Nanobody mutations against a putative bacteriocin transport accessory protein

Target, a putative bacteriocin transport accessory protein from Streptococcus (possibly one domain of it): MSSFEESVAQFKEVTAKELSEKLANKEDLVAFIGRPTCPYCQRFVPKLANVIKEESIAVYYLNSGNLEDQSQIMALRNKYDVPTVPGLLVSKAGETKVVCDSSVTEPFISSFIKG

Starting binder, a 120-residue nanobody: QVQLVESGGGLVQAGGSLRLSCAASGSVSSFAYVGWYRQAPGKQREVVATSAFDEPLYYADSVKGRFTISRDNDKNTVDLQMNNLKPEDTADYYCRALPFGSHSTRDSYWGQGTQVTVSS

A model of the two together, with the target as the first chain:
Amino acid sequence: MSSFEESVAQFKEVTAKELSEKLANKEDLVAFIGRPTCPYCQRFVPKLANVIKEESIAVYYLNSGNLEDQSQIMALRNKYDVPTVPGLLVSKAGETKVVCDSSVTEPFISSFIKG
Amino acid sequence: QVQLVESGGGLVQAGGSLRLSCAASGSVSSFAYVGWYRQAPGKQREVVATSAFDEPLYYADSVKGRFTISRDNDKNTVDLQMNNLKPEDTADYYCRALPFGSHSTRDSYWGQGTQVTVSS
Repeated sequence: MSSFEESVAQFKEVTAKELSEKLANKEDLVAFIGRPTCPYCQRFVPKLANVIKEESIAVYYLNSGNLEDQSQIMALRNKYDVPTVPGLLVSKAGETKVVCDSSVTEPFISSFIKG
Repeated sequence: QVQLVESGGGLVQAGGSLRLSCAASGSVSSFAYVGWYRQAPGKQREVVATSAFDEPLYYADSVKGRFTISRDNDKNTVDLQMNNLKPEDTADYYCRALPFGSHSTRDSYWGQGTQVTVSS
């Protein structure tokens, strides 16, 4: 099992429709947007998995490689400004913020989620 | 560092065509993401078309079949071919680019914009 597969096994996979509904309802959440074939995602996601495991944080996973969901995935990414993957999206108190940077550190990820 | 300059805007009658070009000071092949955005008066800026590495081209529903995004490596531009223009396409059009190795939206480069007016 790849490091990516081990990491995302800790997340809850959702469709773009499910994630969009949660965001429209202003639910507090953390979402990872990416795909297993992306080298930048492979670099990023183990760091995210370490942070959420240490801190017992729930994370949704939107697989940007899902062909059946492609149109709705792209609509979501454009609405929330996720131009590249990996994307880390945090919704808190009805506000969303996103970082698309595979090089961020685990302390940065922790601060971004909690902040 | 990277500068983007849009050109090709202007006044055109409905049903007409325009080709917008975004000249880049760096190589367009070095961009992981390029996109065209527009902002009409009193509206929020919206995405029109995007081209990201190893991903399908994206077009907003309002422009599908009429607009085409492309990269021209010979001219070092990101182009937007706009056909069958409508009055609702009237807006300021902006080019956006995000280089490879720069994976934060903060590292995006934006042009200053070019005005497109479509008269009925």

The site spans helices, strands and loops of the target, with charged residues such as Arg35, Arg77 and Asp81 alongside neutral ones such as Met74, Pro83 and Thr84. In the starting binder, Tyr33 of CDR1 rests on the target's Pro83 and Thr84, and framework Val47 on Asn78. In CDR2, Asp54 forms a salt bridge with the target's Arg35, Glu55 pairs with both Arg35 and Arg77, and Tyr58 lies against Met74 and Asn78. In CDR3, Arg96 pairs with the target's Asp81 and Thr105 sits on Pro83.

All structures and outcomes here are model predictions, and none comes from an experiment. Numbering is sequential along each chain and follows no antibody scheme. Each candidate is made from the reference, the best binder so far, and compared with it.

According to the prediction, D54N/E55V makes the binder much worse at holding the target. The pair removes both CDR2 carboxylates that meet the target's Arg35 and Arg77, and no reliable pose emerges. Losing the negative charge opposite these arginines is the likely cause, though the two mutations cannot be separated.

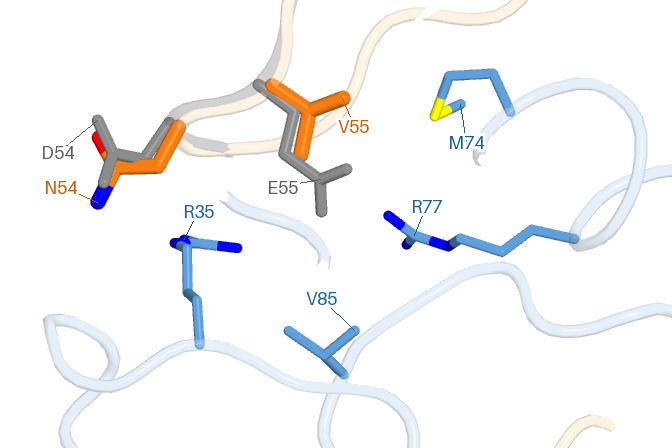
D54N/E55V overlaid on the earlier design's pose near target Arg35, Met74, Arg77 and Val85, with old side chains gray, new ones orange and target residues blue. Only one of the repeated predictions is pictured each time, with dashes for its possible hydrogen bonds; the description keeps to bonds found in a majority of the models.

With Y33L/P56W, the binder likely ranks below the reference. Leu33 keeps the target's Pro83 but loses Thr84, suggesting that a flat ring spans this loop better than a branched chain. Trp56, in CDR2, only grazes the target's Leu67 and Gln70, so it adds little to Pro56's faint contact with Gln70.

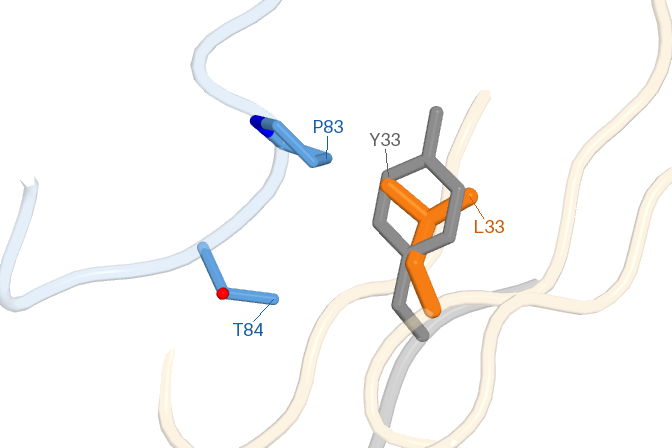
Y33L beside target Pro83 and Thr84.

Y58T/T105P is predicted to stabilize the complex greatly, and this candidate becomes the reference. Thr58 stays on the target's Met74 and gives up Asn78. Pro105 contacts the target's Asp81 and Val98 as well as Pro83, and the binder's His103 gains a backbone-to-backbone hydrogen bond with the target's Cys100. Proline restricts backbone motion and may hold CDR3 in a shape that fits, but Thr58 could share the credit.

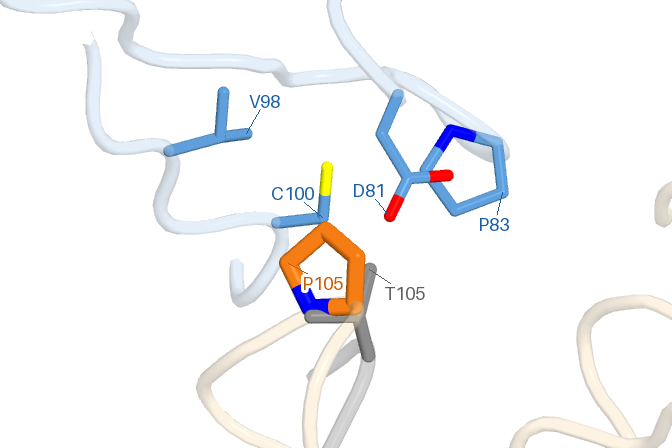
T105P with target Asp81, Pro83, Val98 and Cys100.

It would seem that A32K leaves predicted affinity higher, and the mutation is carried forward. Ala32, in CDR1, hardly reaches the target's Thr84. Lys32 lies along that residue and hydrogen-bonds to the backbone of the target's Cys100, while the binder's His103 gains contact with the target's Phe108. Lysine seems to suit the position because it offers a long nonpolar stem with a hydrogen-bond donor at the tip.

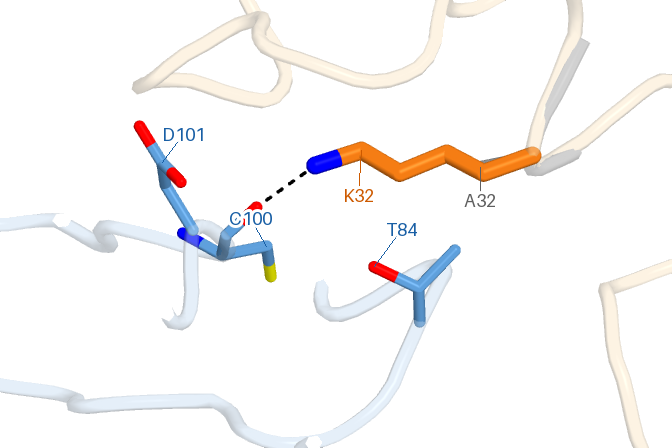
A32K with target Thr84, Cys100 and Asp101.

For D54Y/F100R, modelled affinity stays about level, and the reference stands. Tyr54 trades the salt bridge and backbone hydrogen bond to the target's Arg35 for packing on Cys38, Pro39 and Tyr40. Arg100, in CDR3, only brushes the target's Tyr40, where Phe100 packs. The binder's Glu55 now pairs with and lies against the target's Arg35, and also hydrogen-bonds to Ser64, which may help offset the losses.

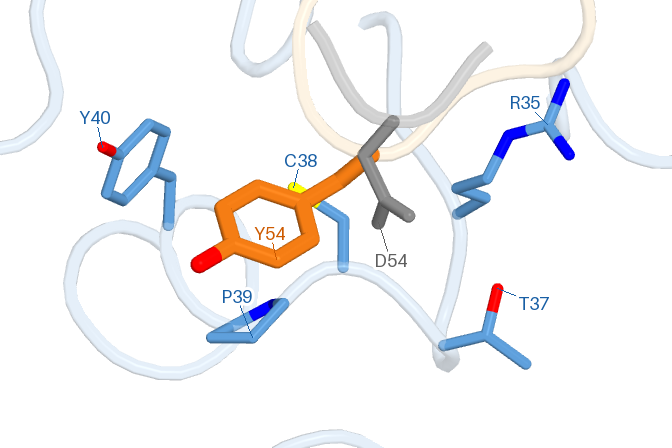
D54Y with target Arg35, Thr37, Cys38, Pro39 and Tyr40.

The prediction has F53Y/R106M holding the target about as well as the reference, and neither mutation is kept. In CDR2, Tyr53 rests on the target's Tyr40 just as Phe53 does, with no new bond from its hydroxyl. In CDR3, Met106 loses Arg106's glancing contact with the target's Thr96. Little changes at the interface, which fits the outcome.

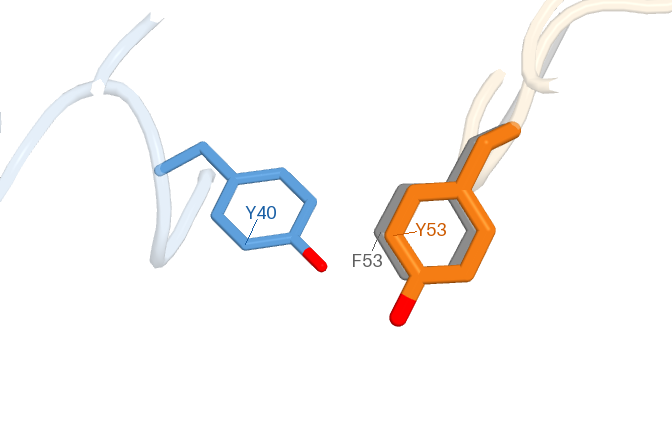
F53Y beside target Tyr40.

With K32V/H103F, the binder likely ranks far below the reference. Val32 still touches the target's Thr84, but its side chain cannot hydrogen-bond to Cys100. Phe103 keeps the backbone bond to the target's Cys100 and the packing on Val104 and Phe108, adds Val99, and drops the histidine's hydrogen bond to Asp101. Given the effect of A32K, losing the lysine is a plausible cause, although Phe103 may also fit poorly.

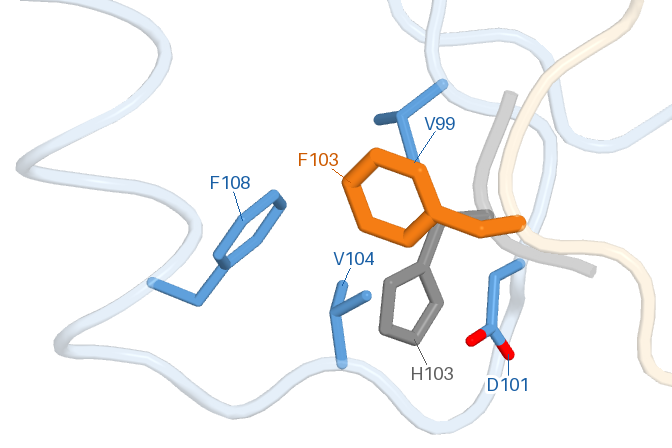
H103F with target Val99, Asp101, Val104 and Phe108.

D54I/F100Y destabilizes the modelled complex and is set aside. Ile54 keeps the backbone hydrogen bond to the target's Arg35 and touches Pro39, but has no charge for the salt bridge. Tyr100 loses steady contact with the target, and the binder's Thr58 leaves the target's Met74. The binder's Glu55 again takes over the pairing with Arg35, so that switch does not guarantee compensation. The smaller nonpolar contact of Ile54 may be why this pair fares worse than the one containing Tyr54.

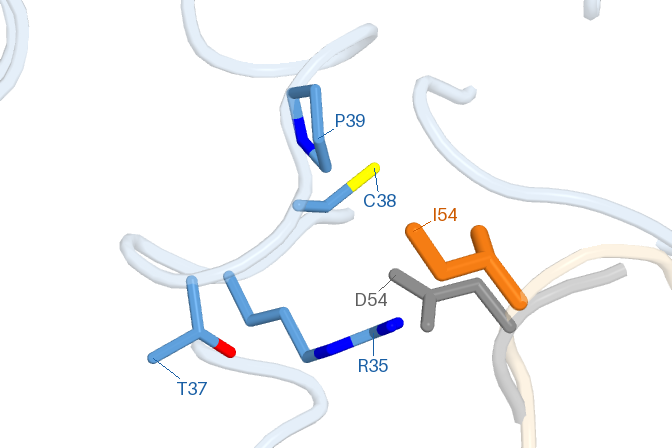
D54I with target Arg35, Thr37, Cys38 and Pro39.

T58N/R96Y appears to leave predicted affinity much lower. No dependable pose is found, so the new contacts are unknown. Tyrosine cannot reproduce Arg96's salt bridge with the target's Asp81, and asparagine is a more polar neighbour for Met74 than Thr58. Either change could contribute.

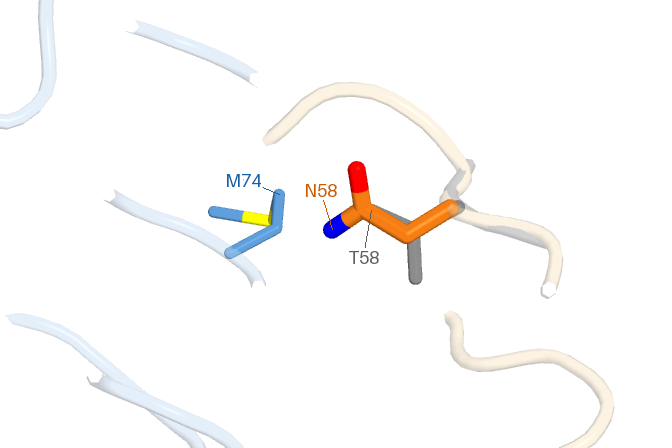
T58N near target Met74, with the variant overlaid on the earlier design's pose.

For R96K/S104R, computed affinity is sharply diminished against the reference. Lys96 preserves the salt bridge with the target's Asp81. Arg104 only skims the target's Val98 and Phe112, much as Ser104 skims Val98. Elsewhere, the binder's Phe100 leaves the target's Tyr40 and its His103 leaves Phe108. One or both mutations may shift CDR3, and keeping the charge pair is evidently not enough.

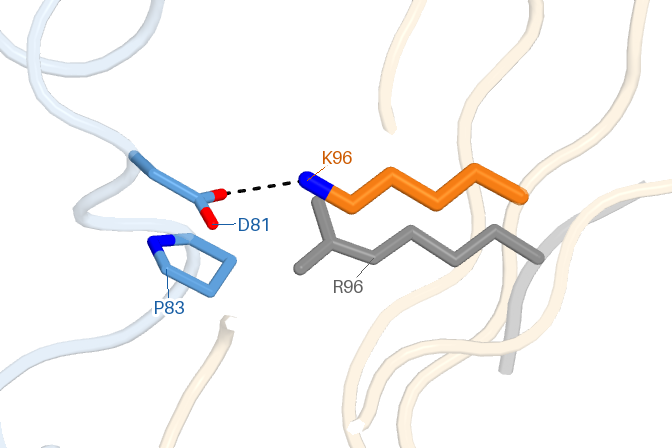
R96K with target Asp81 and Pro83.

According to the prediction, F53R makes the binder no better or worse at holding the target, so the reference stays. Arg53 still packs on the target's Tyr40 and adds a hydrogen bond to it, and the binder's Glu55 gains one to the backbone of the target's Val85. In exchange, the binder's Thr58 and Phe100 lose the target's Met74 and Tyr40, respectively. The gains and losses seem to cancel.

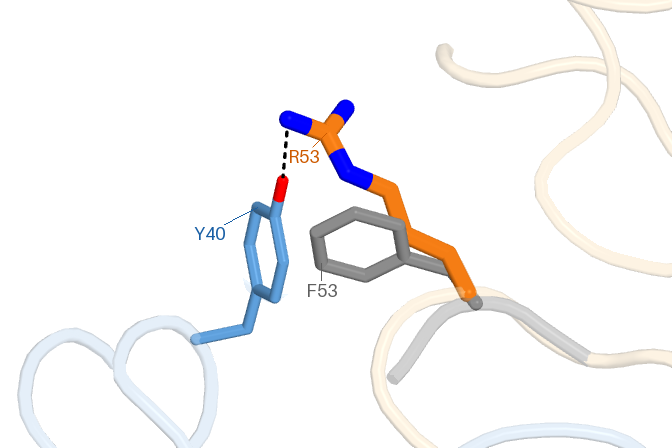
F53R beside target Tyr40.

With Y33F/H103I, the binder likely ranks above the reference, and this candidate replaces it. Phe33 covers the target's Pro83 and Thr84 as Tyr33 does. Ile103 keeps the backbone bond to the target's Cys100 and packs against Val99, Asp101, Val104 and Phe108, giving up the hydrogen bond to Asp101. A branched aliphatic chain plausibly suits this largely nonpolar patch. Phe103 makes similar contacts in a candidate that fares far worse, but that one also lacks Lys32, so neither result isolates position 103.

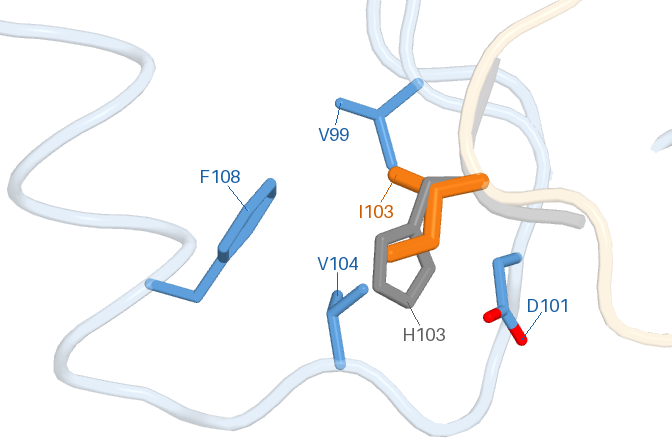
H103I with target Val99, Asp101, Val104 and Phe108.

F33Y/L98I is expected to destabilize the complex and is not kept. Tyr33 makes the same contacts as Phe33. In CDR3, Ile98 packs on the target's Pro83, where Leu98 lightly touches both Pro83 and Cys100, and the binder's Pro105 loses its contact with Cys100. Branching closer to the backbone may nudge the loop, or the restored hydroxyl may carry a cost that the contacts do not show.

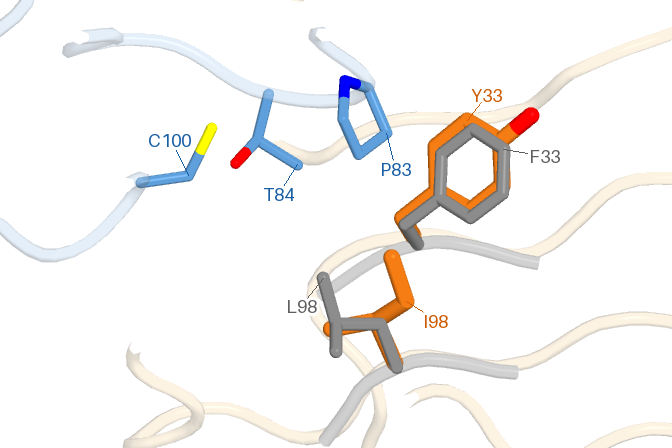
F33Y/L98I with target Pro83, Thr84 and Cys100.

It would seem that K32E/Y59I leaves modelled affinity far lower. Glu32 still lies on the target's Thr84, but it loses the hydrogen bond to the Cys100 backbone and puts negative charge near Asp101. Ile59, in CDR2, drops Tyr59's marginal contact with the target's Met74, and the binder's Ile103 comes away from the target's Val99 and Val104. As with Val32, the loss is consistent with a need for lysine's donor tip, though a second mutation is again present.

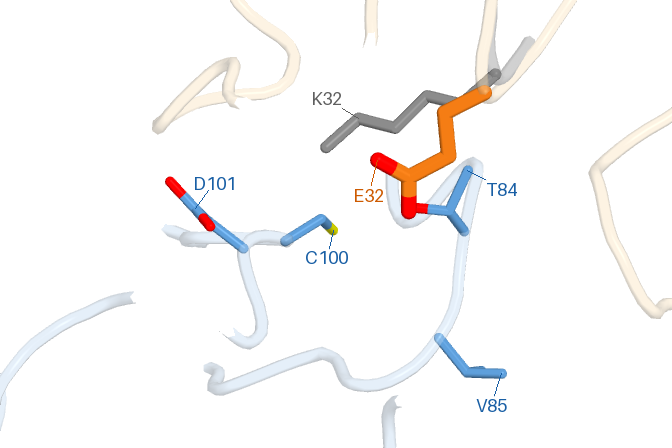
K32E with target Thr84, Val85, Cys100 and Asp101.

For P105M, predicted affinity is greatly diminished. In the reference, Pro105 nestles among the target's Asp81, Pro83, Val98 and Cys100, whereas the methionine candidate has no trustworthy pose. Since this is a single mutation, it suggests that nonpolar character is insufficient here and that proline's compact ring or backbone constraint matters.

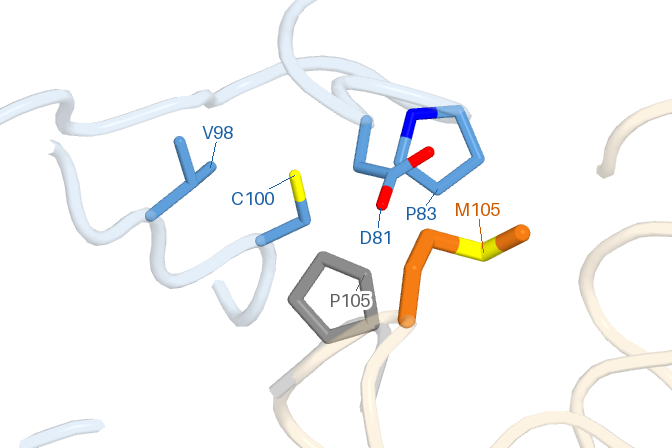
P105M with target Asp81, Pro83, Val98 and Cys100.

The prediction makes E55T much worse at holding the target. Glu55 forms a salt bridge with the target's Arg77, while the shorter, neutral Thr55 makes only fleeting contact with Arg35 and Arg77. This single mutation points to the carboxylate as a key anchor, and its absence may also explain much of the D54N/E55V result.

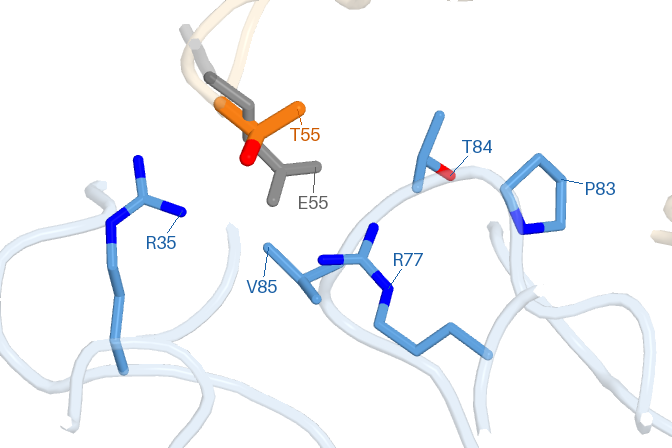
E55T with target Arg35, Arg77, Pro83, Thr84 and Val85.

The best binder overall is the Y33F/H103I candidate, which carries A32K/Y33F/Y58T/H103I/T105P relative to the start. It is predicted to bind far better than the starting nanobody, with a confidently modelled interface.

Final binder: QVQLVESGGGLVQAGGSLRLSCAASGSVSSFKFVGWYRQAPGKQREVVATSAFDEPLTYADSVKGRFTISRDNDKNTVDLQMNNLKPEDTADYYCRALPFGSISPRDSYWGQGTQVTVSS

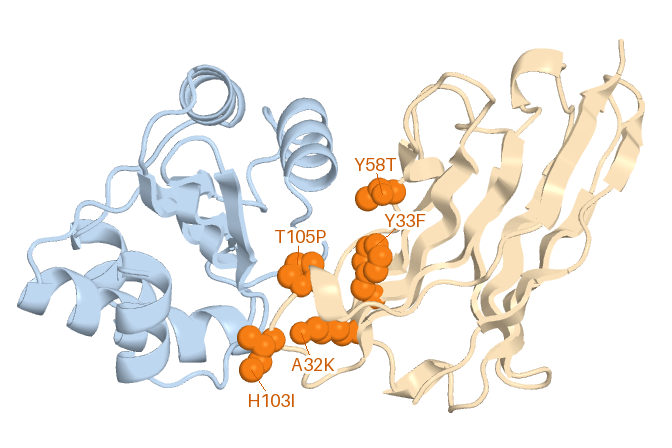
The whole final complex, with the target pale blue, the binder pale orange and side chains that differ from the start as orange spheres.

The predictions favor a binder that matches the target's charges and fits closely around its Pro83, Thr84 and Cys100. Single mutations give the firmest support to three binder positions: lysine at 32 to reach the Cys100 backbone, glutamate at 55 to pair with Arg77, and proline at 105 to sit among Asp81, Pro83, Val98 and Cys100. Paired mutations suggest an aromatic ring at 33 over the target's Pro83 and Thr84, arginine at 96 opposite Asp81, and isoleucine at 103 on the patch of Val99, Val104 and Phe108, with its backbone bonded to Cys100.

Other binder positions look more forgiving. Position 53 accepts phenylalanine, tyrosine or arginine against the target's Tyr40. Asp54 pairs with the target's Arg35, but D54Y/F100R shows that both this bridge and Phe100's packing can be traded at no net predicted cost. Thr58 rests on the target's Met74, a contact that also appears replaceable. The predictions argue against removing the charge at binder position 55, putting valine or glutamate at 32, or replacing Pro105 with a long flexible chain. They also call for caution at 96, 98 and 104, where candidates with even a conservative swap lose CDR3 contacts elsewhere.